# Reshaping a minibinder for the chaperone DnaJ

The surface this binder covers on the chaperone protein DnaJ consists of helices and a connecting loop, with hydrophobic side chains set among charged ones. The binder is a helical miniprotein of 63 residues. All structures and binding outcomes here are computed, and none comes from an experiment.

Target sequence: MSTTRYEEIRNAAEIIGLPEKATMETIKRSYRALMMKWHPDRCGEDQQRCREMAQKIIKAYQVILDYCNNYEYSFGKEAVERTRSPEERWFAQFGDDPLWGSGKRAGD

Starting binder: MKGLSREERRAEIRRFTEWAMKELGLNIDWEVVPDAMPDEDYSEEEQRELIEEIMEEVKEELQ

Backbone model:
């Protein structure tokens, strides 16, 4: 077997244009934007290429959906408490957090 | 925006749905079918219902 499961999912994510971390909302929006561009009805000059690109994009999206739909989430207390709410992620980036010491610029 | 009426958007969704069901089979997820630019009046639930209705119509025609 020449292609790992990781490589298959990574390749699908690259086709959709996803960053390493994405919400389901972002995944859907990225897919929809691509299908707007490659929709078979919007490719007047090179219909064969657009059909091939659309099929490629749809297949990639199905790989991503299968990954997400079969992802085993934990609803245990410790697992949930390790995640941060959007508010907590914002505070950790921009607030005065004693763990960081001083003046560190939050990530880009 | 793109200037499409609701009727034109429905027709576009239907053409994509028919194409997708022919290429991928009759059991595609509704999420595969894009609504390119949902209006502010469309909720995600309304979008799903429209697409599933269209999928049933297409399925009957293809069978």
């Amino acid at each position: 077997m020449s292609t790992t499961r990781y490589e298959e999912i990574r390749n699908a994510a690259e086709i959709i244009g996803l960053p390493e971390k994405a919400t389901m909302e972002t995944i859907k929006r990225s897919y929809r934007a691509l299908m707007m561009k490659w929709h078979p009805d919007r490719c007047g000059e090179d219909q064969q290429r657009c059909r091939e690109m659309a099929q490629k994009i749809i297949k990639a999206y199905q790989v991503i959906l299968d990954y997400c739909n079969n992802y085993e989430y934990s609803f245990g207390k410790e697992a949930v408490e390790r995640t941060r709410s959007p508010e907590e992620r914002w505070f950790a980036q921009f607030g005065d957090d004693p763990l960081w010491g001083s003046g560190k610029r939050a990530g880009d | 925006m793109k200037g499409l009426s609701r009727e034109e958007r429905r027709a576009e969704i239907r053409r994509f749905t028919e194409w997708a069901m022919k290429e991928l089979g009759l059991n595609i997820d509704w999420e595969v079918v894009p609504d390119a630019m949902p209006d502010e009046d469309y909720s995600e639930e309304e979008q799903r219902e429209l697409i599933e209705e269209i999928m049933e119509e297409v399925k009957e025609e293809l069978q």

Each candidate is made from, and compared with, the best design so far, called the incumbent.

## Tryptophan in place of Phe16, methionine in place of Glu23

In the binder's first helix, Phe16 rests against target Met35 and His39, while Glu23 hydrogen-bonds to target Gln55. Is a candidate with Trp16 and Met23 worse at binding than the starting design?

Prediction: No, it is about equivalent, and neither change is kept. Trp16 additionally reaches target Met36, and Met23 lies against target Arg51, Ala54 and Gln55, with a backbone hydrogen bond to the last. Binder Glu12 loses its salt bridge to target Arg42, so gains and losses may cancel.

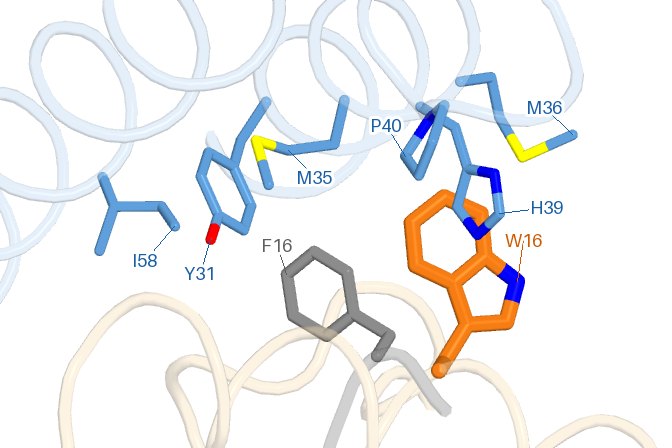
Tryptophan (orange) in place of Phe16 (gray), with target residues including Met35, Met36 and His39 in blue. Each close-up shows one of several predicted models, with close polar atoms joined by dashes; the text goes by what most predictions agree on, which may be fewer bonds.

## Isoleucine in place of Ala36

Ala36, in the binder's second helix, has no steady partner. Should I expect isoleucine to boost binding?

Prediction: No, expect much the same, so alanine stays. Isoleucine meets target Met36, a hydrophobic contact that apparently adds little.

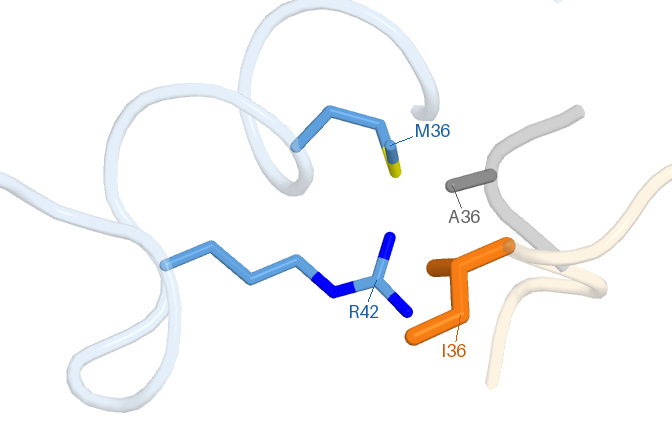
Isoleucine in place of Ala36, with target Met36 and Arg42.

## Valine in place of Glu31

Glu31, in the same helix, grazes target Lys28, Tyr31, Tyr61 and Leu65. Would valine help or hurt the interaction?

Prediction: Hurt, and the change is dropped. The candidate cannot be placed reliably on the target, so contacts offer no explanation. Valine's poor fit in helices may contribute.

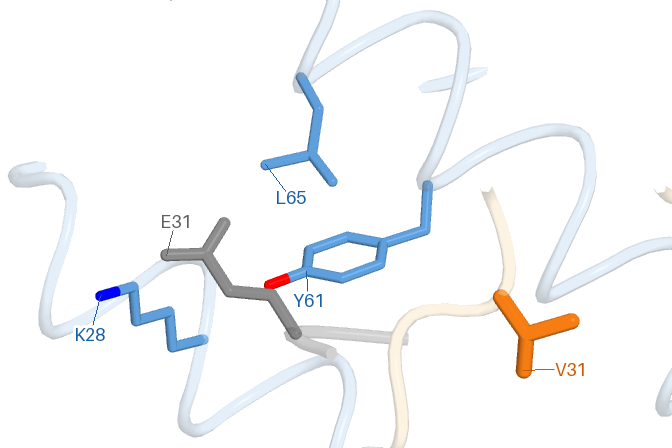
Valine in place of Glu31, overlaid on the earlier pose with target Lys28, Tyr61 and Leu65.

## Glutamine in place of Glu44

Glu44, in the binder's third helix, forms a salt bridge with target Lys28. Is the glutamine candidate worse at binding?

Prediction: No, it is comparable, and the incumbent stands. The neutral side chain makes no lasting contact, suggesting that the bridge is dispensable.

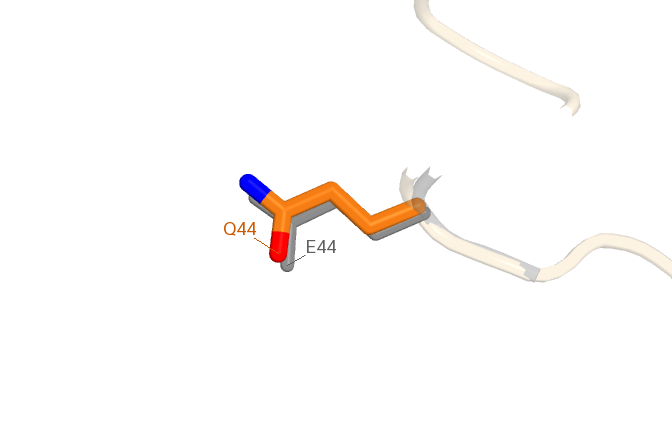
Glutamine in place of Glu44, with the old binder overlaid on the new pose and no target residue nearby.

## Valine in place of Phe16

The ring of binder Phe16 lies against target Met35 and His39. Should I expect valine to boost binding?

Prediction: No, expect a decline, so phenylalanine stays. No dependable binding arrangement emerges. Since tryptophan is tolerated, this site probably needs a large aromatic side chain.

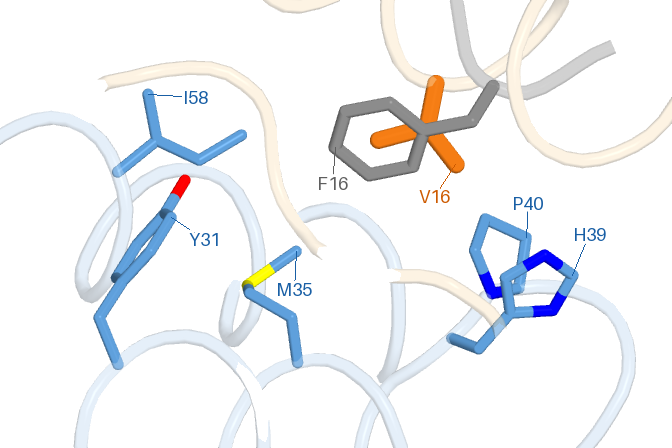
Valine in place of Phe16, with target residues including Met35, His39 and Pro40.

## Glycine in place of Met1, tyrosine in place of Asp29

Binder Met1 has no steady target contact, and Asp29, in the loop after the first helix, only brushes target Leu65. Would Gly1 and Tyr29 together help or hurt?

Prediction: Help greatly, and this candidate becomes the incumbent. Tyr29 lies across target Gln62, Leu65, Asp66 and Asn69, with a hydrogen bond to Asp66 and a backbone one to Gln62. Gly1 stays unengaged, so tyrosine's broad, partly polar side chain is the likelier cause, though the changes are not separated here.

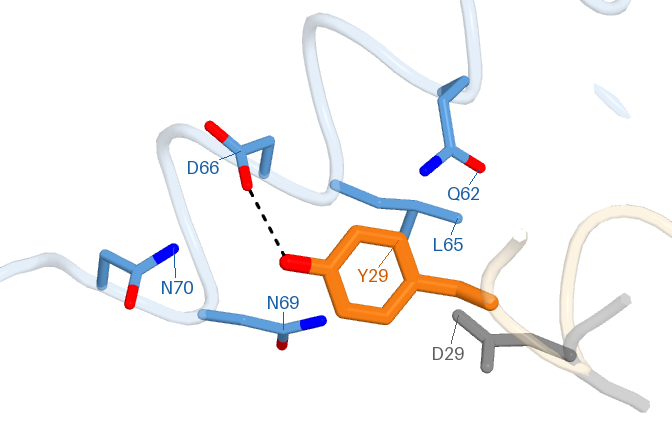
Tyrosine in place of Asp29, with target Gln62, Leu65, Asp66, Asn69 and Asn70.

## Arginine in place of Ala36

In the new incumbent, Ala36 has a backbone hydrogen bond with target Arg42. Is the arginine candidate worse at binding?

Prediction: Yes, far worse, and it is discarded. That bond disappears and binder Tyr29 leaves target Leu65, although binder Trp19 gains target His39. Isoleucine is tolerated here in the starting design, so repulsion from Arg42 seems likelier than bulk alone.

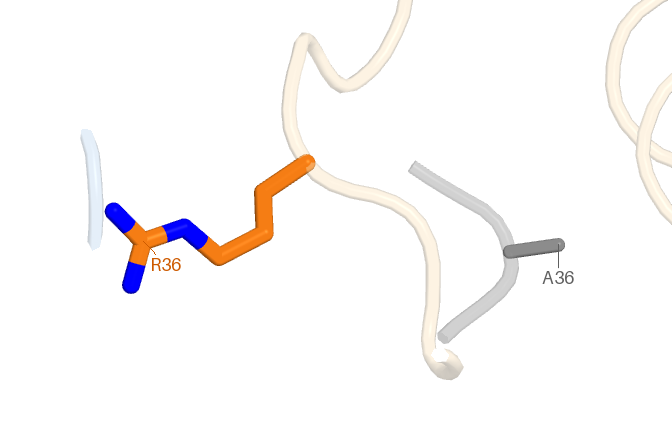
Arginine in place of Ala36, with the old binder overlaid on the new pose and no target residue nearby.

## Lysine in place of Glu12, aspartate in place of Gln47

Glu12, in the binder's first helix, sits near the similarly negative target Asp41, while Gln47, in its third, has no regular partner. Should I expect Lys12 and Asp47 to boost binding?

Prediction: No, expect a steep decline, so neither is kept. Lys12 meets another like charge, target Arg42. Target Arg32 gains a backbone hydrogen bond with binder Met37 and a salt bridge with binder Asp39, apparently without compensating. Either change could be responsible.

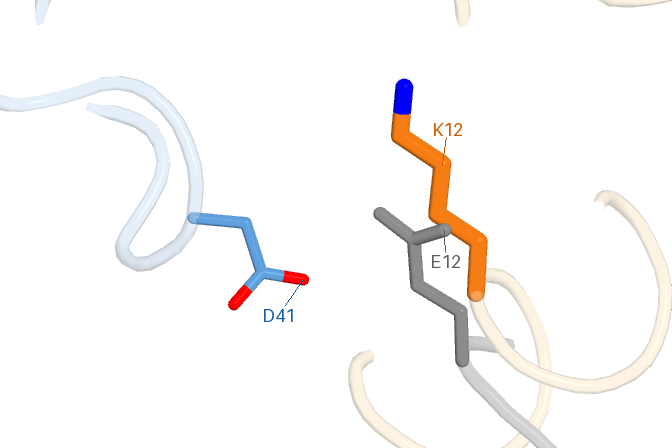
Lysine in place of Glu12, with target Asp41.

## Glycine in place of Ile28

Binder loop residue Ile28 makes only glancing contact with target Gln62. Would glycine help or hurt?

Prediction: Hurt badly, so isoleucine stays. The binder's placement becomes uncertain. So slight a contact hardly explains this, but isoleucine may brace the loop carrying Tyr29.

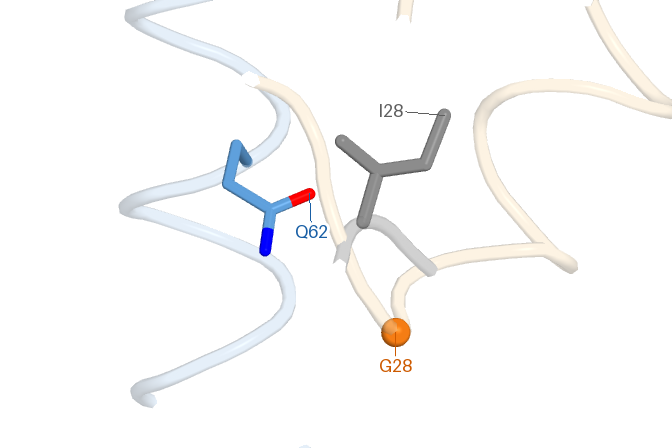
Glycine in place of Ile28, overlaid on the earlier pose with target Gln62.

## Threonine in place of Glu23

Binder Glu23 leans on target Gln55 and hydrogen-bonds to it. Is the threonine candidate worse at binding?

Prediction: No, it is roughly level, and the incumbent remains. Threonine loses the hydrogen bond but touches target Gln55 and Ile58, plausibly an even trade.

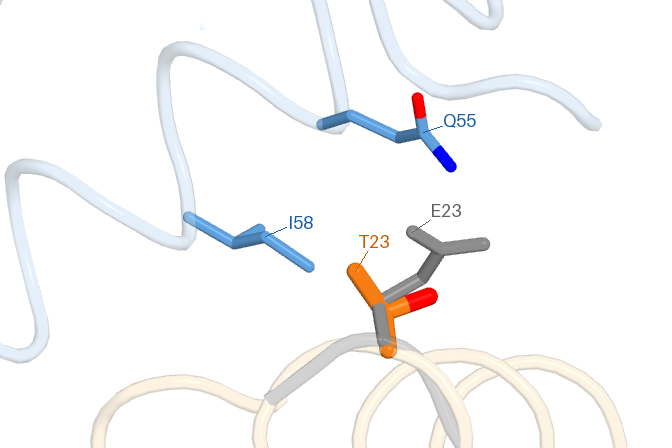
Threonine in place of Glu23, with target Gln55 and Ile58.

## Isoleucine in place of Phe16

The incumbent's Phe16 nestles against target Met35, His39 and Pro40. Should I expect isoleucine to boost binding?

Prediction: No, expect a large drop, so the ring is retained. Isoleucine merely skims His39. As with valine, a branched hydrophobic group seems unable to match an aromatic ring's reach and flat face.

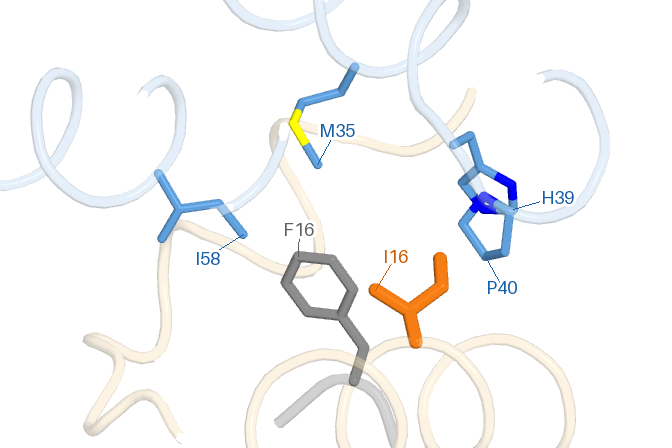
Isoleucine in place of Phe16, with target Met35, His39, Pro40 and Ile58.

## Alanine in place of Leu24

Leu24, in the binder's first helix, presses against target Ile58 and Lys59. Would alanine help or hurt?

Prediction: Hurt considerably, and leucine is kept. Alanine scarcely reaches Ile58, probably leaving this nonpolar patch poorly covered.

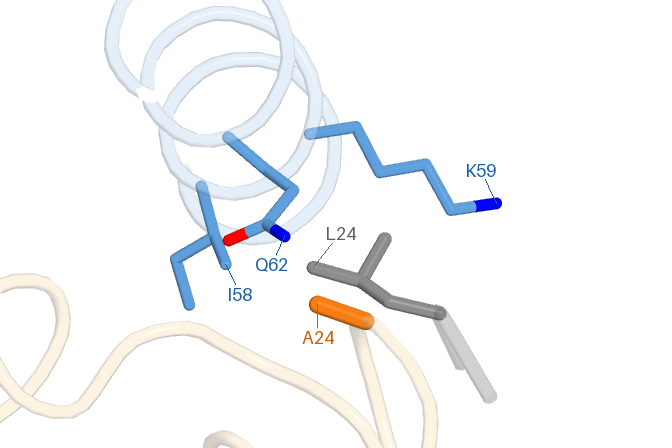
Alanine in place of Leu24, with target Ile58, Lys59 and Gln62.

## Glutamine in place of Tyr29

Binder Tyr29 spans target Gln62, Leu65, Asp66 and Asn69. Is the glutamine candidate worse at binding?

Prediction: Yes, much worse, so tyrosine stays. Glutamine holds only the Leu65 contact and loses the hydrogen bonds. With Gly1 still present, this isolates tyrosine's importance: its ring apparently covers the target helix as neither glutamine nor aspartate can.

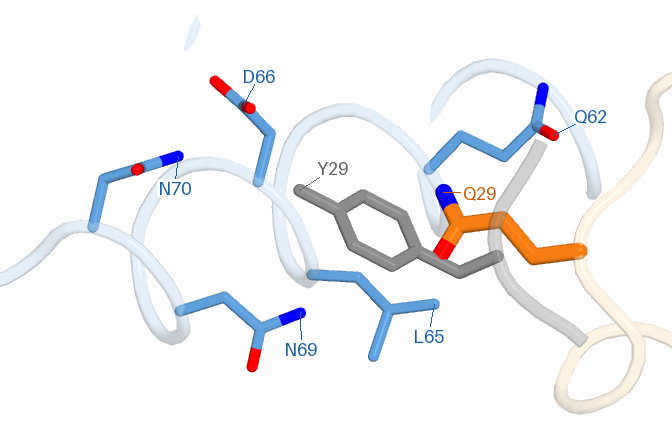
Glutamine in place of Tyr29, with target Gln62, Leu65, Asp66, Asn69 and Asn70.

## Threonine in place of Trp19

Trp19, in the binder's first helix, contacts target Pro40, Ala54, Gln55 and Ile58. Should I expect threonine to boost binding?

Prediction: No, expect little difference, and the incumbent holds. Threonine settles against target His39 and Pro40, which may offset the lost helix contacts. A well-connected residue is not necessarily essential.

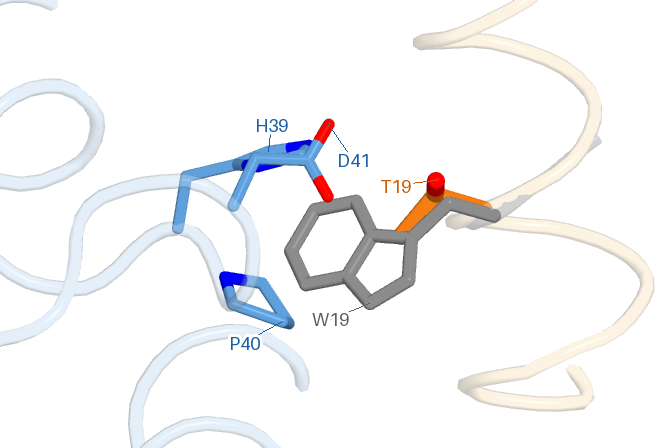
Threonine in place of Trp19, with the old binder overlaid on the new pose beside target His39, Pro40 and Asp41.

## Serine in place of Ile28

Binder Ile28 lies just within reach of target Gln62. Would serine help or hurt?

Prediction: Hurt severely, and the change is rejected. As with glycine, no reliable placement emerges, suggesting that the binder's loop needs hydrophobic bulk here to hold its shape.

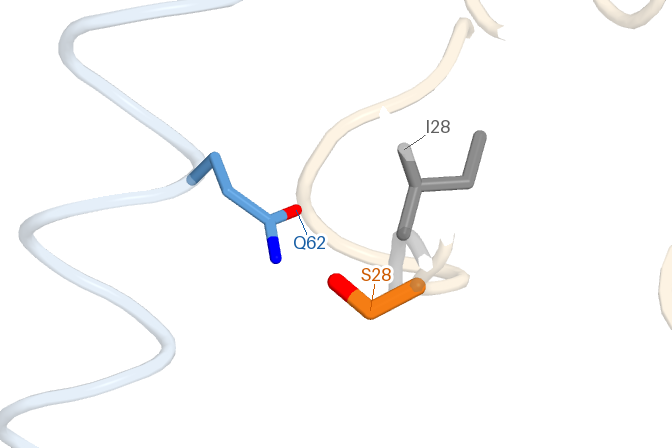
Serine in place of Ile28, overlaid on the earlier pose with target Gln62.

## Glutamate in place of Arg15

Arg15, in the binder's first helix, forms a salt bridge with target Asp41. Is the glutamate candidate worse at binding?

Prediction: No, it is better, and it becomes the incumbent. Glu15 gives up the bridge and puts a negative charge near Asp41. That would ordinarily be unfavorable, so the contacts do not explain the gain.

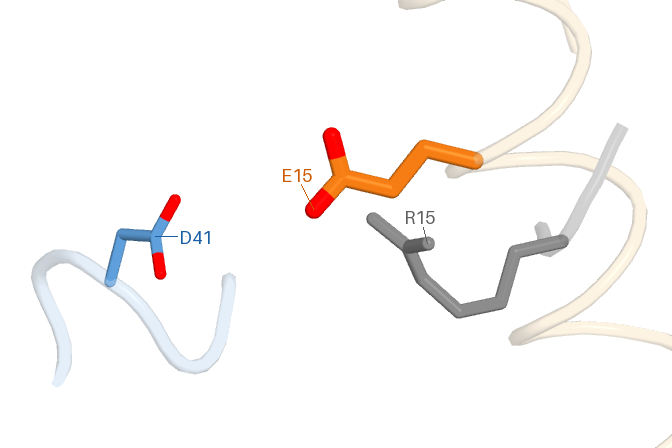
Glutamate in place of Arg15, with target Asp41.

## What does DnaJ want from a binder?

The best design carries Gly1, Glu15 and Tyr29. It is predicted to bind far better than the start, with a confidently modelled interface.

Final binder: GKGLSREERRAEIREFTEWAMKELGLNIYWEVVPDAMPDEDYSEEEQRELIEEIMEEVKEELQ

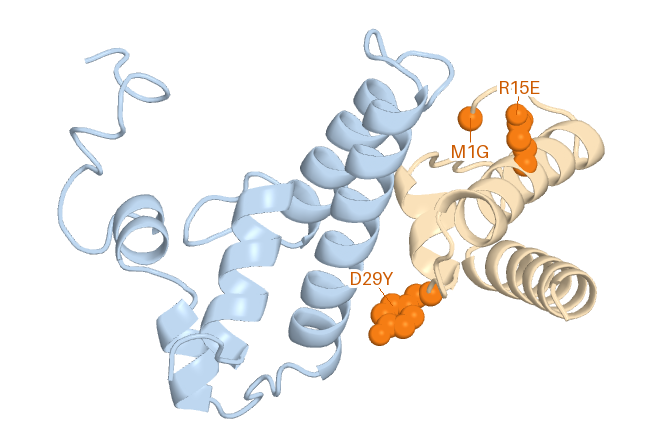
The final complex, with the target pale blue, the binder pale orange and side chains that differ from the start as orange spheres.

The predictions favor an aromatic ring at binder position 16, against target Met35, and tyrosine at 29, along target Gln62, Leu65 and Asp66. They also favor leucine at 24, which in the final model meets target Arg51, Ala54 and Gln55, and isoleucine at 28, probably as loop support. Glutamate is preferred to arginine at 15, for unclear reasons. Binder Leu26, Asn27, Val32, Asp35 and Pro38 also line the final interface but are untested.

Binder positions 19, 23 and 44 tolerate the replacements tried. The predictions argue against valine or isoleucine at 16, very small residues at 24 or 28, losing the ring at 29, valine at 31, arginine at 36, and Lys12 paired with Asp47.